# Binding an arginine-rich surface on a SprT-like protein

A surface rich in arginine offers a binder many salt bridges, but water competes for every charged group, so charge pairing usually needs support from nonpolar contact and well-aligned hydrogen bonds. The SprT-like domain-containing protein from Alphaproteobacteria poses this problem, with arginines scattered among tyrosines, histidines and stretches of accessible backbone.

The target sequence is: MQLQCTMINCPIRNRREGSFPLSVESLAKGHRRIGTVREIAERWGLANRLSRAADLEPAFREMLDCAVVVSRRARTLAGSAYTKERRIVLNARLLERGRERDRDATFLHECAHVLADIFHDRPCRHGDRWREMMRLLGEVPNVRHRIPYLSREANAKIIWRCTGCAQAYHYVRRPRRKIKDCYCADCGPENGRLREEIPE

The starting design is an 84-residue minibinder: MLLLSDLFPEDVEFDDIDELEAAIELREKEGGFSEAIKVARKVKAKLEAGEEPDDDDLEYIYQILQFLNPKKRIRFRGADYDDQ

All structures and binding effects described here are computed, and none has been measured. Each variant is compared with the reference, meaning the best design so far.

At the outset, the binder's N-terminal loop lies against target Y82, R125 and H126. Its third helix faces target R152 and the stretch from Y171 to R177, and its short strand runs beside target C182 and Y183.

## The helices and the approach to the strand

The replacement I37L, in the binder's second helix, is expected to reduce affinity. Neither side chain keeps in contact with the target, yet the binder shifts, and its P9 and E10 lose contact with target H145 and R152, respectively. Moving the side chain's branch point may disturb the binder's own packing. The starting design remains the reference.

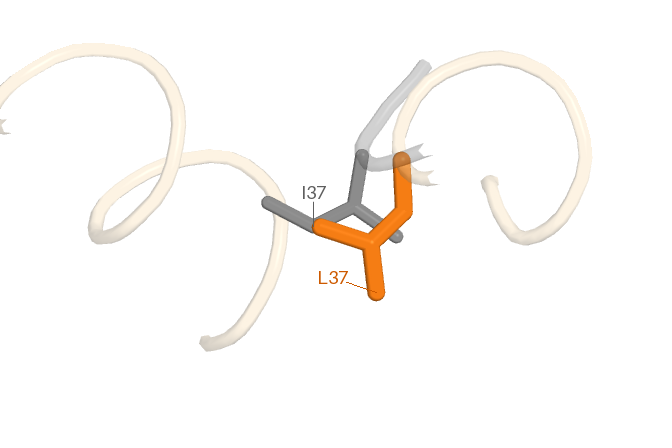
The I37L site, with the old side chain gray and the new one orange; target residues, blue in these close-ups, are too distant to appear here. Dashes in these pictures mark polar contacts in a single prediction; the description keeps to bonds found in a majority of the models.

With F67V, in the third helix, predicted binding is stronger. This position also has no lasting target contact before or after. Elsewhere, binder E10 moves from target R152 to S151, and the backbone of binder R77 gains a hydrogen bond to target R177. The benefit appears indirect, and F67V is carried forward.

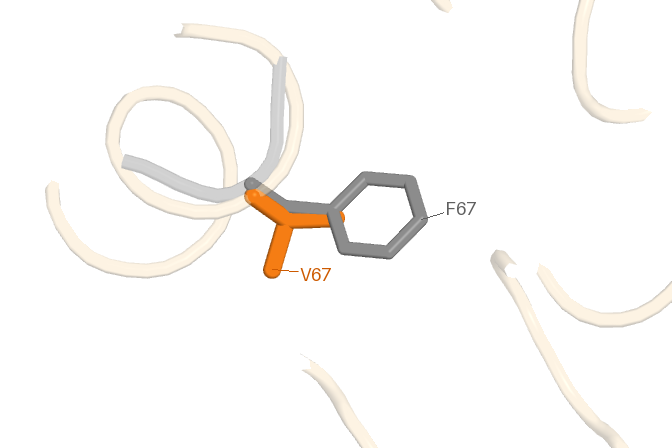
The F67V site, with no target residue near enough to show.

L26R+K72H+I74M is expected to enhance affinity. Binder position 26, in the first helix, stays out of steady contact. In the loop before the strand, K72 only grazes target Y169, whereas H72 hydrogen-bonds to it through the backbone. In the strand, M74 keeps the isoleucine's contacts with target Y169 and C182 but gives up W160 and L194. Binder S5 and F14 also pick up target R144. No single replacement can be credited, and all three enter the reference.

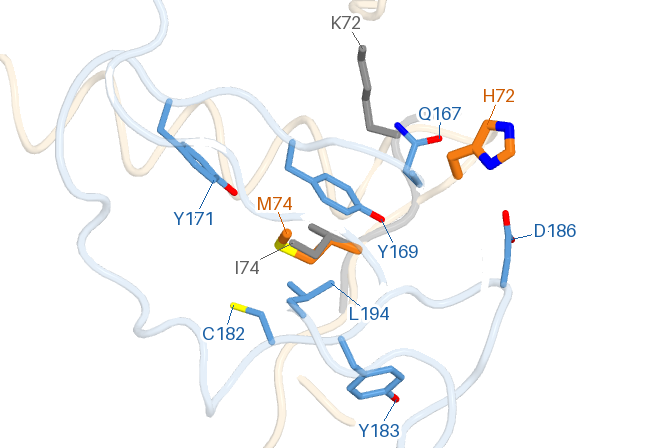
I74M and K72H, with target residues including Y169, Y171, C182 and L194.

S34E leaves predicted binding essentially unchanged and is not kept. Neither serine nor glutamate at this second-helix position engages the target, so the added charge has no steady partner there.

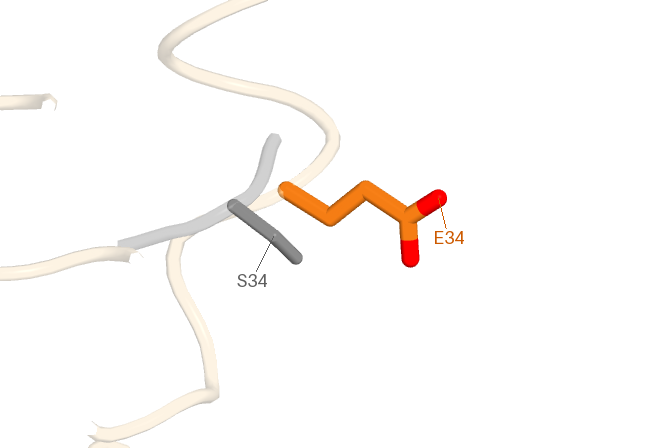
The S34E site, with no target residue within drawing distance.

## Around target Y171

Predicted binding is much weaker with F14Y+E51L+Q63E. Binder loop position 14 loses its backbone hydrogen bond to target R144, while position 51 still just brushes target Y82. In the third helix, Q63 rests against target Y171, P175 and R177 and hydrogen-bonds to the R177 backbone; E63 keeps P175 but turns to R176. Binder E59 also loses its hold on target Y171, V172 and P175. A loosened helix is a plausible cause, although the replacements are not tested separately.

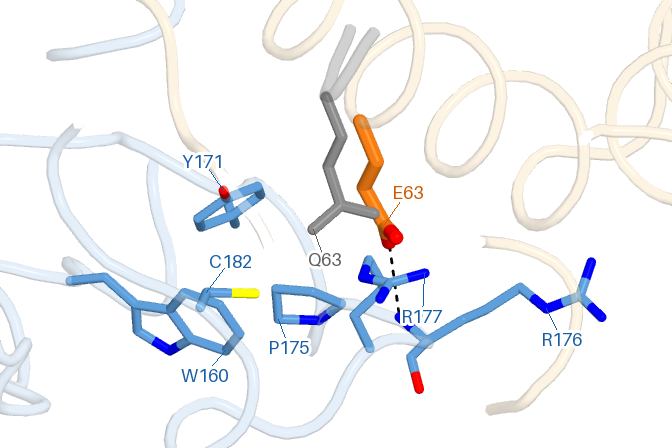
Q63E beside target Y171, P175, R176 and R177.

Y62E alone is expected to reduce affinity sharply. The binder's tyrosine, also in the third helix, lies against target R152 and Y171, and with glutamate the binder can no longer be placed reliably. An aromatic ring offers a broad face to both arginine and tyrosine, which a complementary charge apparently cannot replace.

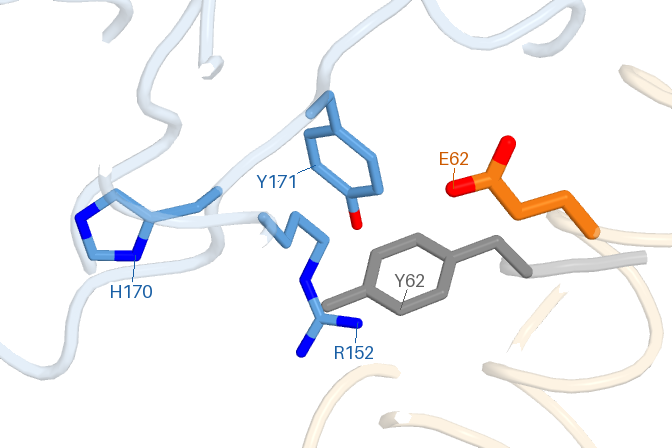
Y62E with target R152, H170 and Y171.

## The binder's loops and strand

E28F, in a binder loop, strengthens predicted binding and joins the reference. Neither residue holds a target contact. Binder D15 gains a hydrogen bond to the backbone of target H126, while binder S5 and F14 release target R144 and binder D18 loses its salt bridge to target R125. These exchanges do not clearly explain the gain.

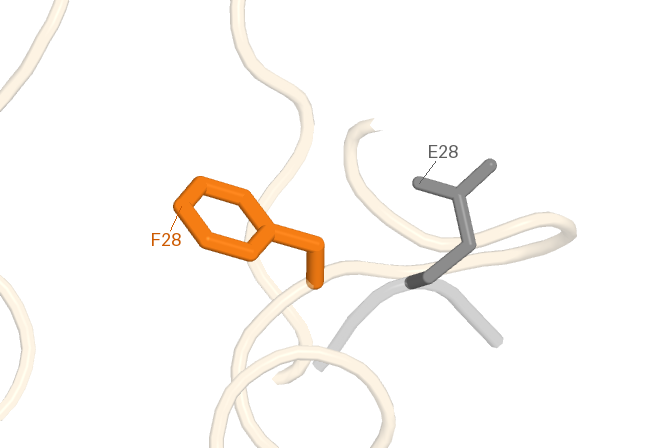
E28F, with the old binder laid onto the new pose and no target residue close enough to draw.

In the strand, R75D makes predicted binding far weaker. Binder R75 pairs backbone to backbone with target Y183 and lies against Y183 and A185; the aspartate variant has no dependable bound arrangement. Aspartate is short and generally a poor strand former, so it may undermine both the packing and the pairing.

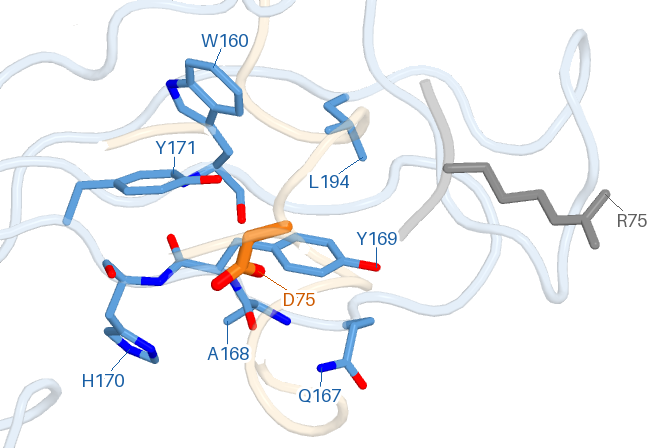
R75D laid onto the earlier design's pose, with target residues including W160, Y169, Y171 and L194.

A large loss of affinity is expected from D6L+R73V+R77K. All three are loop positions, and the variant's placement is uncertain. In the reference, binder D6 only skims the target, but binder R73 forms a salt bridge with target D186 and backbone hydrogen bonds with Y169 and A185. Binder R77 lies along target D181, Y183 and P189 and hydrogen-bonds to the backbones of K180 and P189. Valine cannot form the bridge, and lysine lacks arginine's spread of hydrogen-bond donors, so either change could contribute.

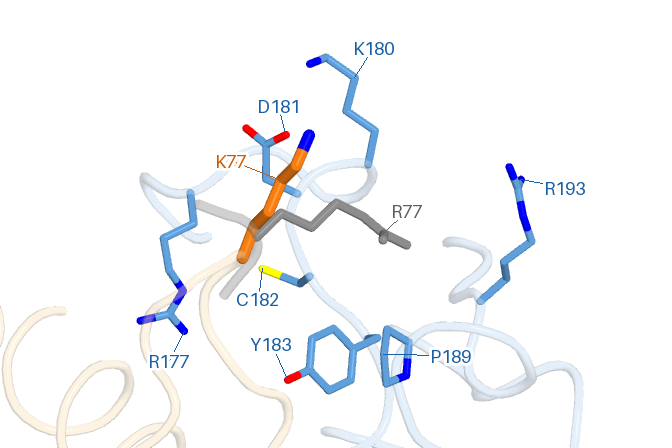
R77K among target K180, D181, Y183, P189 and R193.

H72E greatly weakens predicted binding. Binder H72 hydrogen-bonds to target Y169 through its backbone, which glutamate could in principle do too, yet no reliable complex emerges. Because lysine and histidine are both accommodated here, negative charge may be the difficulty, though the contact itself does not show why.

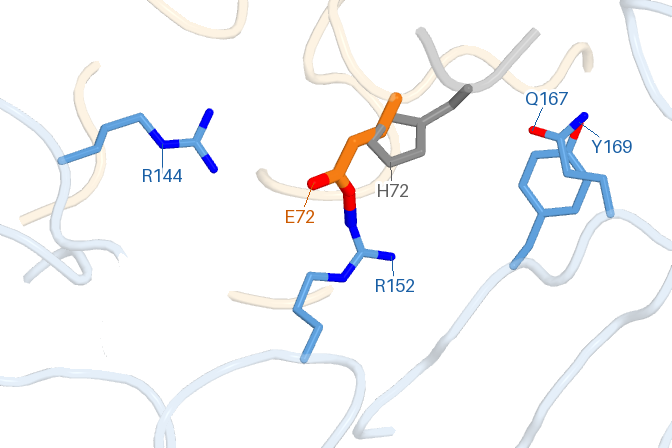
H72E with target R144, R152, Q167 and Y169.

Back in the second helix, A49E is expected to reduce affinity substantially. The alanine lightly touches target E85, whereas the glutamate finds no steady partner. The binder shifts, separating its P9 from target R144 and H145 and breaking the bond from its D15 to the target H126 backbone. Added bulk or repulsion from target E85 may be responsible: even a basic surface has acidic spots.

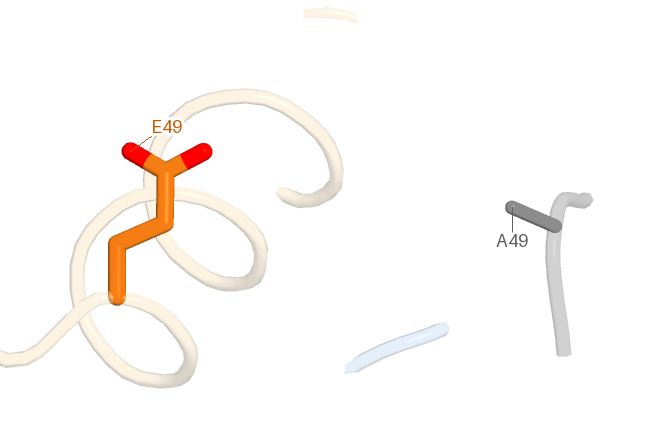
A49E, with the old binder laid onto the new pose and no target residue near enough to appear.

With R75V, predicted binding is far weaker. The arginine's contacts with target Y183 and A185 give way to an uncertain placement. Valine is neutral and favors strands, so acidity and poor strand propensity cannot account for both this result and R75D. The simpler inference is that this position needs arginine's reach, and perhaps its charge.

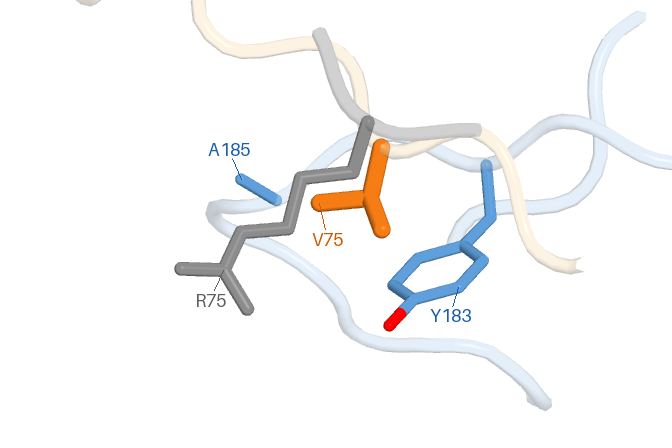
R75V next to target Y183 and A185.

## The third helix and its flanking loops

S5Y+E59Y+R73Y is expected to lower affinity greatly. In the reference, binder S5 hydrogen-bonds to target H126, binder E59 forms a salt bridge with target R152 while lying against Y171, R173 and P175, and binder R73 pairs with target D186. The variant cannot be positioned with confidence. Tyrosines add bulk and remove the charges behind these bridges, but their individual effects are unresolved.

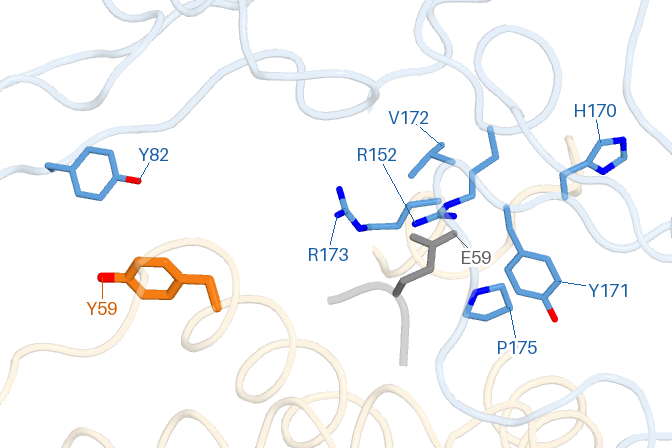
E59Y laid onto the earlier design's pose, with target residues including R152, Y171, R173 and P175.

For E52W+Y62K+R77Y, predicted binding is much weaker. No trustworthy complex results. The variant removes the binder carboxylate that pairs with target R73, puts a positive charge in place of the ring beside target R152, and loses the arginine that reaches the backbones of target K180 and P189. The result agrees with Y62E in suggesting a need for the ring, without isolating it.

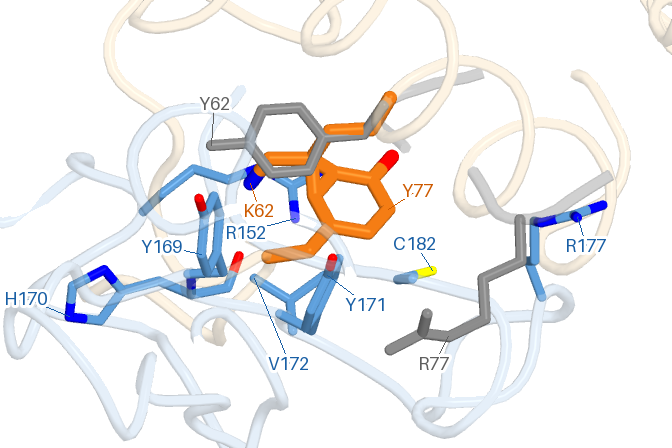
R77Y and Y62K laid onto the earlier design's pose, with target residues including R152, Y171, R177 and C182.

## Around target Y82, H126 and C182

Near the binder's N terminus, L2F is expected to reduce affinity. Leucine nestles against target L77, S80 and Y82, whereas phenylalanine keeps no steady contact. Binder P9 also leaves target R144 and H145, and binder D15 loses its bond to the target H126 backbone. The larger, rigid ring probably fits this patch less well.

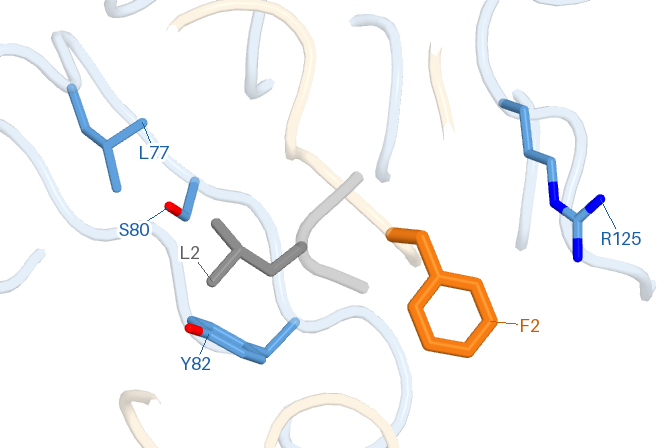
L2F with target L77, S80, Y82 and R125.

E52Q brings a large drop in predicted affinity. This binder loop residue trades its salt bridge with target R73 for contacts with A28, H31 and Y82, including a hydrogen bond to Y82. The binder shifts, and despite gains elsewhere, its M1, L2 and S5 lose interactions with target A81, S80 and H126, respectively. Glutamine is nearly the same size as glutamate, which suggests that the charge helps hold the binder in register.

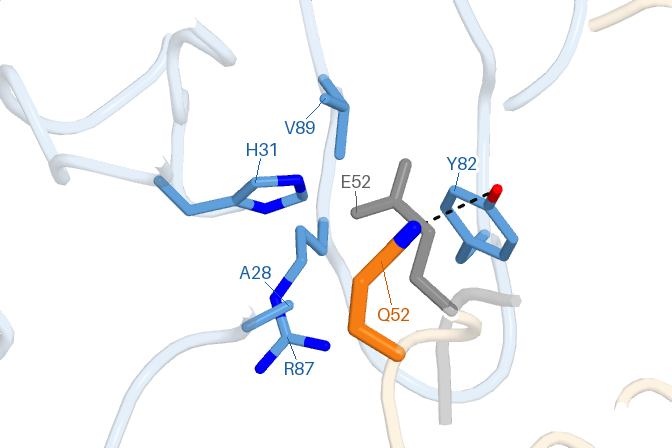
E52Q, with the old binder laid onto the new pose, near target A28, H31 and Y82.

Predicted binding is weaker with S5D+D55E+F76I. Binder position 5 exchanges its hydrogen bond to target H126 for contact with V143 and a salt bridge with R144. In the third helix, E55 keeps the bridge to target R173 but loses that to target R73. In the strand, I76 touches target R177 but no longer C182. The losses apparently outweigh the new contacts, though no one replacement can be blamed.

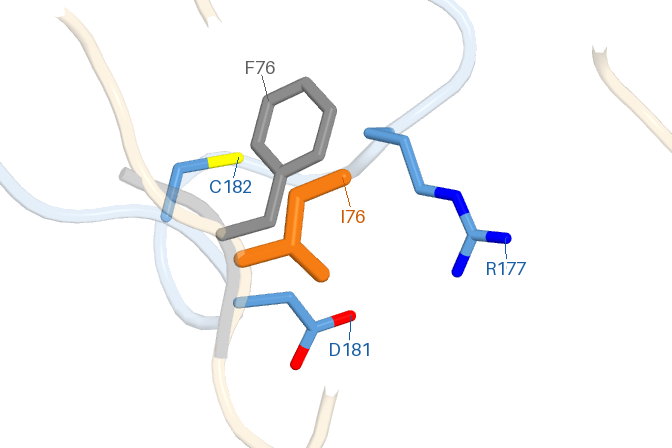
F76I beside target R177, D181 and C182.

## The whole interface

The best design overall carries L26R+E28F+F67V+K72H+I74M, and its predicted binding is much stronger than that of the start.

Its sequence is: MLLLSDLFPEDVEFDDIDELEAAIERRFKEGGFSEAIKVARKVKAKLEAGEEPDDDDLEYIYQILQVLNPKHRMRFRGADYDDQ

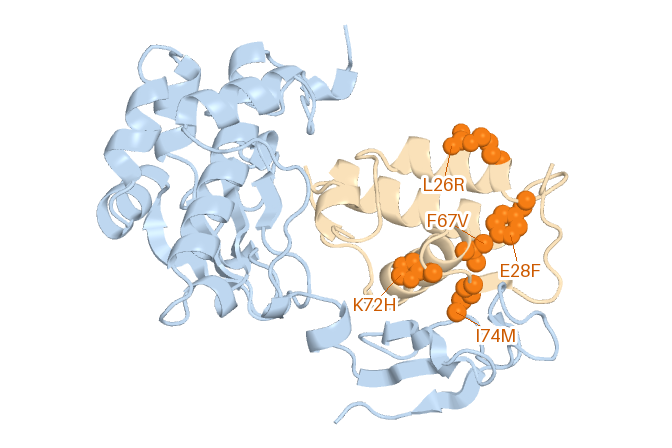
The final complex, with the target pale blue, the binder pale orange and the side chains that differ from the start as orange spheres.

The predictions favor acidic binder residues placed directly opposite target arginines: E52 and D55 at R73, D55 and D56 at R173, D57 at R176, and E59 at R152. Around target Y171, they favor an aromatic ring at binder position 62 and, less certainly, a neutral amide at 63. Leucine suits binder position 2 better than phenylalanine does.

Along target D181 to D186, the modelled interface relies on backbone pairing supported by long side chains, most clearly binder R75. The evidence for binder R73, F76 and R77 comes only from combined replacements, as does that for H72 and M74. Binder V67 and F28 are favored without steady target contacts, so positions outside the interface also deserve attention.

The predictions argue against shortening binder R75, neutralizing binder E52, or adding glutamate at binder positions 49, 62 or 72. On this basic target, they favor negative charge where it meets a specific partner and leaves the neighboring packing intact.